Engineer: The surface this nanobody covers is mostly β-strand, with hydrophobic side chains set among charged ones. It belongs to a cytosolic fatty-acid binding domain protein from Steinernema.

Target: MCENFIGKWKLVDSENFESYLKEIGVGMMTREMLENTKLLLEVSIDGDKVKMQSTTPVKSHTMEFKLDEETEYDTIDGRKMKAAFEIVDGKLLQHEEPTTSGYTTSSDIIRWIEDDKLIVKLESHGVISKRIYEKQ

Starting binder: QVQLVESGGGLVRPGGSLRLSCAASGSFFSNYITGWYRQAPGKQRELVARIAHRPMRFYADSVKGRFTISRDNAKNAVYLQMNSLKPEDTAVYYCNALIIDSFDDDYWGQGTQVTVSS

Backbone model:
Amino acid sequence: MCENFIGKWKLVDSENFESYLKEIGVGMMTREMLENTKLLLEVSIDGDKVKMQSTTPVKSHTMEFKLDEETEYDTIDGRKMKAAFEIVDGKLLQHEEPTTSGYTTSSDIIRWIEDDKLIVKLESHGVISKRIYEKQ
Amino acid sequence: QVQLVESGGGLVRPGGSLRLSCAASGSFFSNYITGWYRQAPGKQRELVARIAHRPMRFYADSVKGRFTISRDNAKNAVYLQMNSLKPEDTAVYYCNALIIDSFDDDYWGQGTQVTVSS
């Protein structure tokens, strides 16, 4: 299920992420902070609960979820979201929606393993970003 | 290559119903997340409903309880059942498909007009 995602992952490549963040309504200062920052992602599983902890030089953020259940969380970029997570052909699909009226944009985030790298596709309204992580 | 074709739009009175259909070519739904967007005059395009592989569905708050998205893999079709329609639902409705396993661009239909008016 999600076992292939377990580990510590370092962000090594990012394409079109600023445009994606703008599309989903993230403010300019936060976009600048996230666009060029070092990002470490730690994925762990405890029973049926998946934990994702993101760390930058200036902040740390954790979210937890169970597959096939709606979950509410704050994002590292400051949005309040609800989402569901599902596995399709070994890929982790995340569809998230704002829980506040200040954000008009949903997003789909798809994660998979390719050549021992964690590949992330982020999409909102046709704006697509690609991020690549390497295992530590 | 996938082509998306919407149908079922039209003029309807407040409180009425419409069913939108989106037909796709090829081996479509096992590789795609599908949904409906709408764009009213002078407004940005907004997500209305989305459906992926599992039965979980997402709806904009403004349409919850009134609209239902469904998918028929055998017919390569996605549907939007719209009940209790309101004037604020007036928009061009677009079918969208996001490919799960590549970075290719989304596919969009041409749109179908829905007008809710007395």

Analyst: All structures and binding effects here are predictions, so they may be mistaken. Numbering is sequential along each chain and follows no antibody scheme. The binder's CDR2 lies around target E86 and H95, and its CDR3 around target I110 and K121.

Engineer: What does F to Y at position 103 of the binder do?

Analyst: Predicted affinity is far lower than at the start. In CDR3, F103 rests against target W112, I119, V120, K121 and K130. Tyrosine gains a backbone hydrogen bond to K130 but loses V120 and K121, suggesting that this largely nonpolar patch accommodates the hydroxyl poorly.

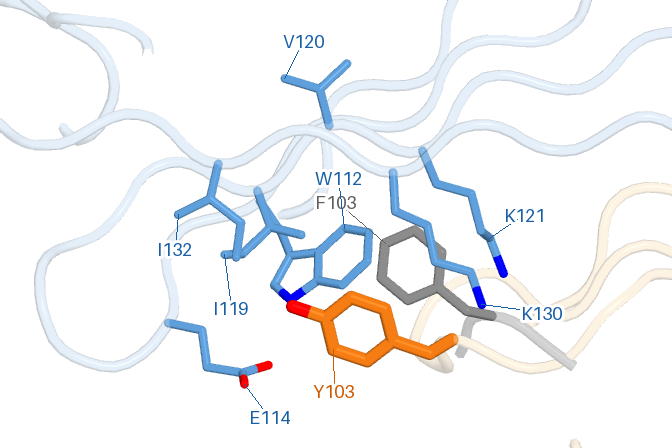
F to Y at position 103, with the old side chain gray, the new one orange, and target residues including W112, I119 and K130 blue. The close-ups each come from a single predicted structure, whose polar contacts are dashed; only those that persist from model to model count as bonds in the text.

Engineer: How about R to K at position 54, I to R at 100 and D to E at 101?

Analyst: That candidate heavily underperforms in silico. Originally, binder R54 meets target E86, D101 meets target K91, and I100 covers target V88, L93 and I110. The variant has no reliable placement. Putting a charge on that hydrophobic cluster is a plausible cause, though it isn't isolated.

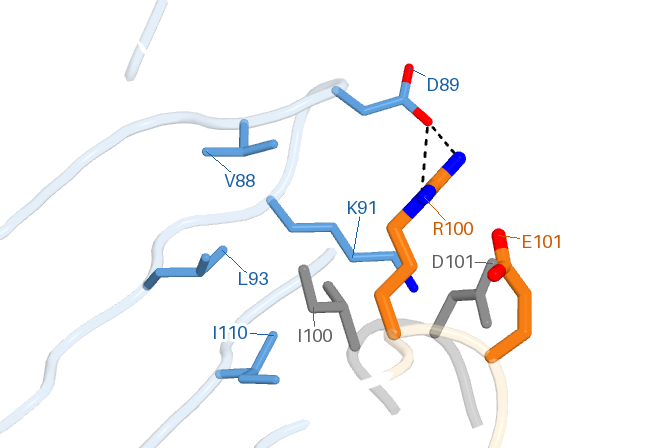
I to R at position 100 and D to E at 101, near target V88, K91 and L93.

Engineer: And M to A at position 56, with D to P at both 104 and 106?

Analyst: Predicted binding is reduced. In CDR2, alanine gives up methionine's contact with target A84. In CDR3, position 104 stays peripheral, while P106 trades target E123 for G126 and I128. That removes an acid facing an acid, but lost packing or a stiffer loop may outweigh the relief.

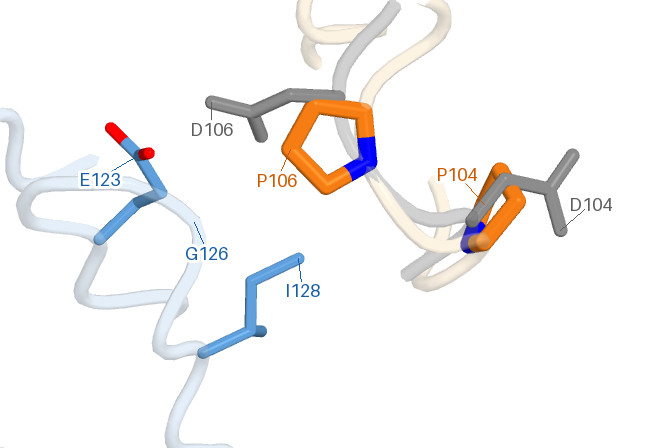
D to P at positions 104 and 106, with target E123, G126 and I128.

Engineer: What about R to S at position 50, F to K at 58 and D to S at 105?

Analyst: The combination is predicted to be strongly deleterious, and no dependable complex emerges. It removes the binder arginine that forms salt bridges with target D108 and E123, and the ring lying against target H95 and E97. Those CDR2 losses probably matter more than binder D105, which only grazes target I128.

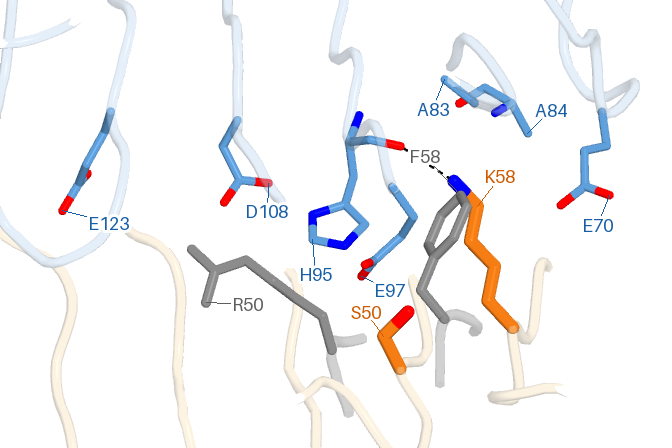
R to S at position 50 and F to K at 58, among target H95, E97, D108 and E123.

Engineer: Take A to K at position 52, F to W at 58 and I to F at 100.

Analyst: Predicted binding is greatly reduced, leaving the arrangement uncertain. All three side chains grow. Binder F58 and I100 already sit against the target, so crowding is possible, but no single substitution can be blamed.

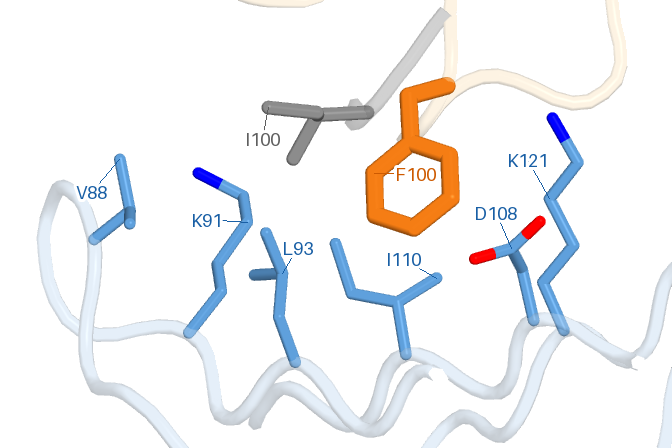
I to F at position 100, beside target V88, L93 and I110.

Engineer: What happens with S to Y at position 102?

Analyst: It is predicted to be very harmful. Binder S102 has a backbone hydrogen bond to target K121, whereas the tyrosine variant finds no convincing fit. Perhaps this part of CDR3 cannot keep its shape with a bulky ring.

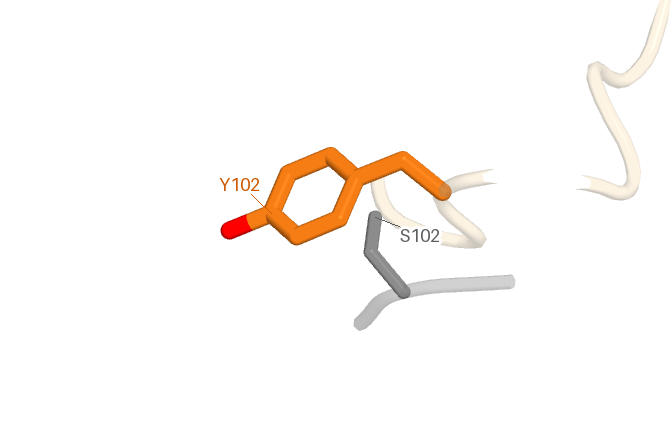
S to Y at binder position 102.

Engineer: And S to G at position 102?

Analyst: Predicted affinity is higher, making this the current lead. The backbone bond to target K121 persists, and target K91 gains packing from binder I100 and a salt bridge from D101, although binder F103 loses target V120. Glycine's conformational freedom may let the loop settle more favorably.

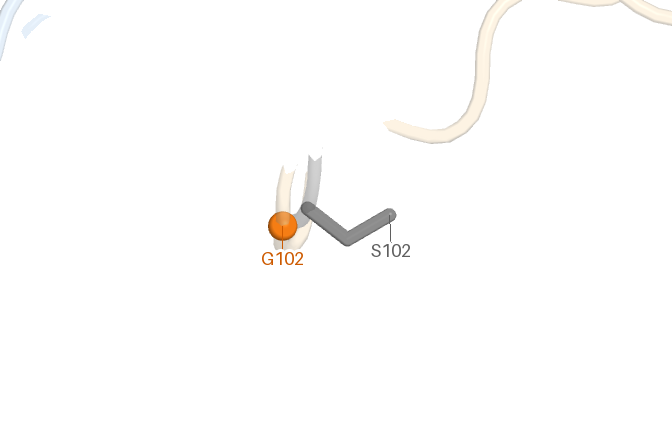
S to G at binder position 102.

Engineer: From there, what about R to S at position 54, P to R at 55 and I to P at 99?

Analyst: This underperforms the current lead in silico. Binder R54 has a salt bridge to target D68 and a backbone hydrogen bond to target E86. Serine keeps neither, and the new R55 scarcely reaches D68, so moving the charge along CDR2 doesn't restore the pairing. The proline may also contribute.

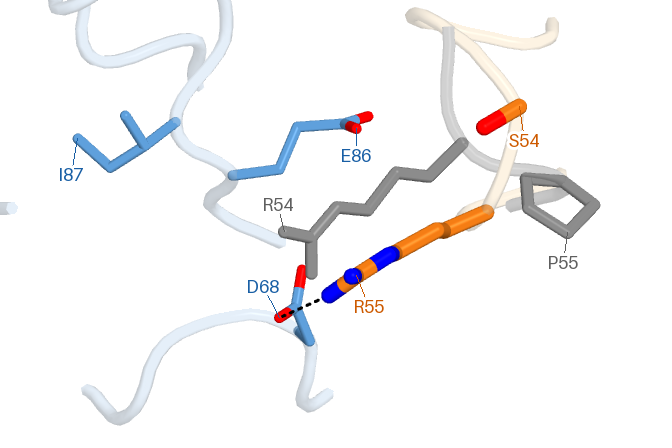
R to S at position 54 and P to R at 55, near target D68 and E86.

Engineer: What does I to P at position 99 do alone?

Analyst: It is predicted to be deleterious. Its backbone bond to target K121 survives, and binder D104 gains one too. However, packing is lost between binder I100 and target I110, and between binder R54 and target E86. Proline's constrained backbone may displace its neighbors.

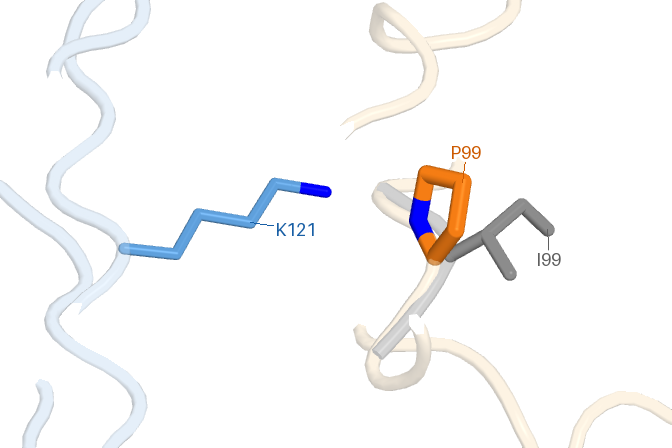
I to P at position 99, with target K121.

Engineer: How does R to N at position 50 fare?

Analyst: Predicted affinity is much lower. Asparagine hydrogen-bonds to target H95, but the salt bridges to target D108 and E123 disappear. As a lone substitution, it suggests that this acidic pair needs a long, positively charged partner.

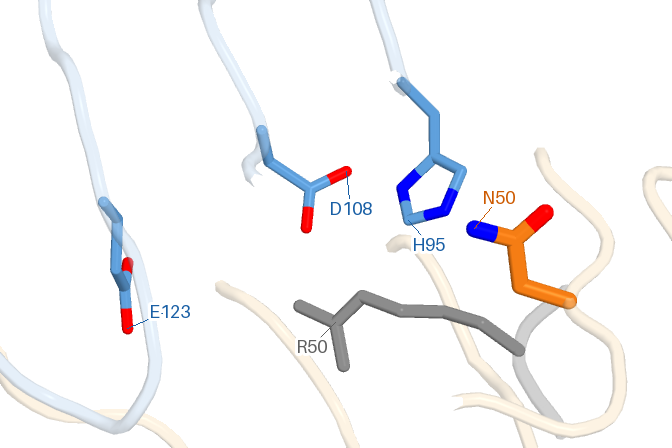
R to N at position 50, facing target H95, D108 and E123.

Engineer: And D to N at position 105?

Analyst: Predicted binding is sharply reduced. Either side chain merely brushes the target around I128, so local contacts don't explain it. Elsewhere, binder I33, I100 and D106 lose target D108, I110 and E123 respectively, which may indicate an indirect effect.

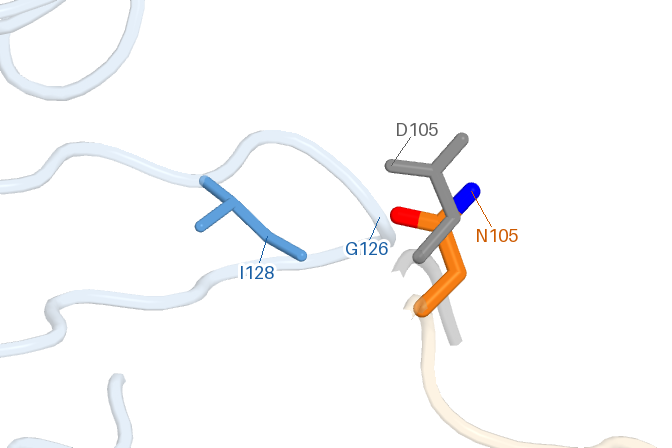
D to N at position 105, near target G126 and I128.

Engineer: What of F to L at position 103, D to F at 105 and D to H at 106?

Analyst: The candidate underperforms by a wide margin in silico, with no trustworthy geometry. CDR3 loses its aromatic ring beside target W112 along with two negative charges, and those effects can't be separated.

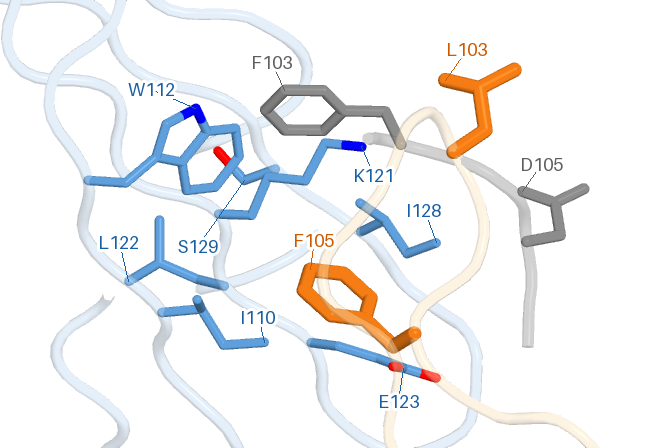
F to L at position 103 and D to F at 105, with target W112, K121 and I128.

Engineer: Consider R to Y at position 50, A to L at 52 and D to Y at 105.

Analyst: Together they are predicted to be harmful. The binder shifts, with L52 meeting target A84 and E86, and Y105 meeting target G126 and I128. Binder Y50 hydrogen-bonds to target D108 but cannot replace the salt bridges, a loss the added packing may not cover.

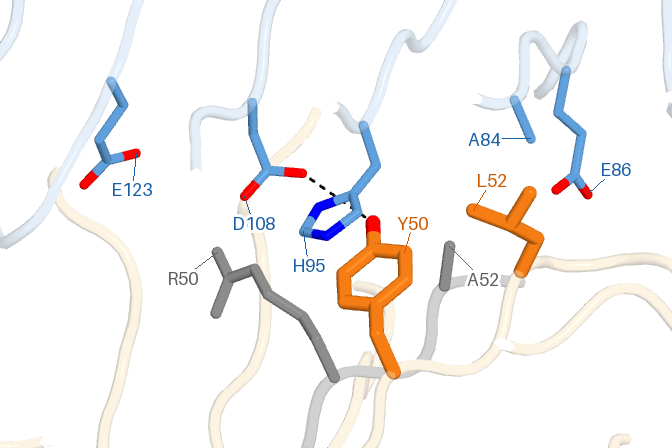
R to Y at position 50 and A to L at 52, among target E86, H95 and D108.

Engineer: How about N to L at position 31, I to E at 100 and F to W at 103?

Analyst: Predicted affinity is far lower, and the binder can't be placed with confidence. In the current lead, CDR1's N31 touches target V88. Glutamate at 100 would bring charge to the same hydrophobic cluster, while tryptophan might overfill the site beside target W112. Any of the three could contribute.

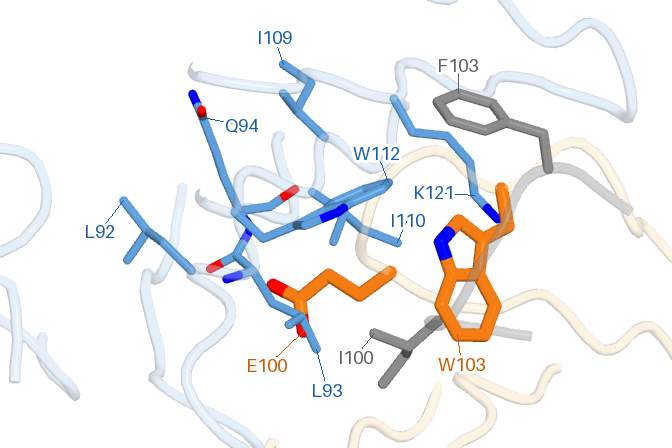
F to W at position 103 and I to E at 100, overlaid on the earlier design's pose near target L93, I110 and W112.

Engineer: And A to L at position 52, R to T at 57 and D to Y at 101?

Analyst: Predicted binding is improved, and this becomes the current lead. Where alanine hardly reaches target E86, leucine fits against both E86 and H95. Binder Y101 gives up the salt bridge to target K91 but still lies against it, and replaces a like-charge encounter with target D89 by a hydrogen bond and packing. Position 57 makes no persistent contact either way. Better filling and less repulsion could explain the gain, but the credit belongs to the set.

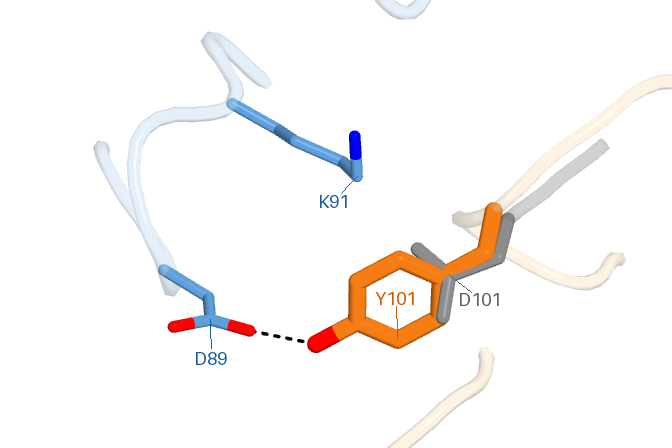
D to Y at position 101, beside target D89 and K91.

Engineer: On that background, what about R to N at position 54, P to R at 55 and G to N at 102?

Analyst: Predicted affinity is lower. Binder N54 offers target D68 a hydrogen bond in place of a salt bridge, and R55 finds no stable partner. Binder N102 keeps the backbone bond to target K121, but CDR1's I33 loses target L93, D108 and I110. Weaker charge pairing or a less flexible CDR3 could be responsible.

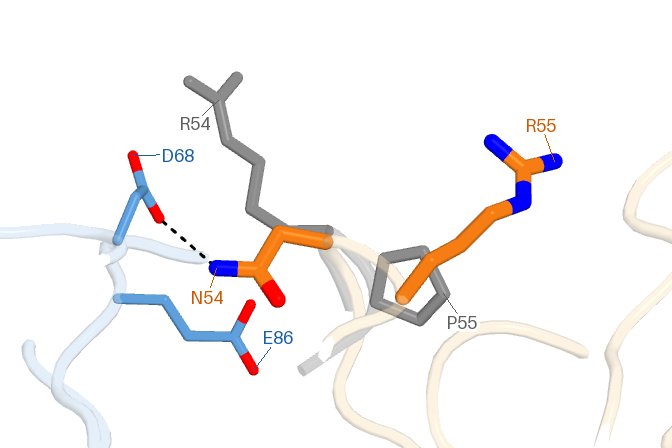
R to N at position 54 and P to R at 55, with target D68 and E86.

Engineer: Which design comes out best overall?

Analyst: The one carrying A to L at position 52, R to T at 57, D to Y at 101 and S to G at 102. It far outperforms the start in silico, with a confidently modelled interface.

Final binder: QVQLVESGGGLVRPGGSLRLSCAASGSFFSNYITGWYRQAPGKQRELVARILHRPMTFYADSVKGRFTISRDNAKNAVYLQMNSLKPEDTAVYYCNALIIYGFDDDYWGQGTQVTVSS

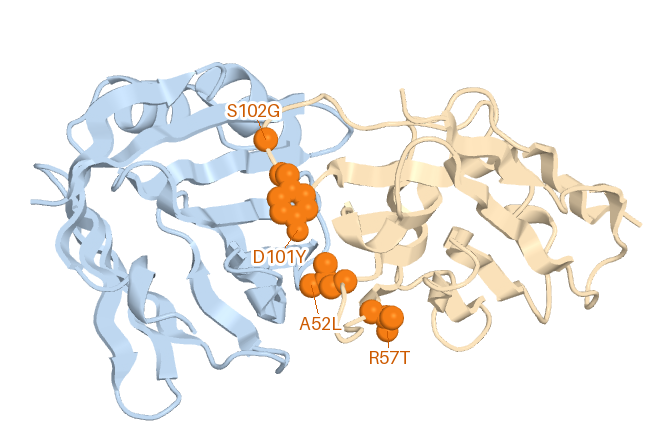
The whole final complex, with the target pale blue, the binder pale orange and side chains that differ from the start as orange spheres.

Engineer: So what does this target want from a binder?

Analyst: The predictions favor arginine at binder position 50 against target D108 and E123, and phenylalanine at 103 against target W112 and I119. They also favor glycine at 102, within a CDR3 whose backbone hydrogen-bonds to target K121.

Less certainly, since these positions change only in combinations, they favor isoleucine at 100 on the hydrophobic cluster, arginine at 54 beside target D68, leucine at 52 and phenylalanine at 58 around target H95, and tyrosine at 101 beside target D89.

They disfavor neutral replacements at binder position 50, proline at 99, bulk at 102 and probably charge at 100. Even conservative substitutions, such as tyrosine at 103 or asparagine for aspartate at 105, can carry a large predicted cost.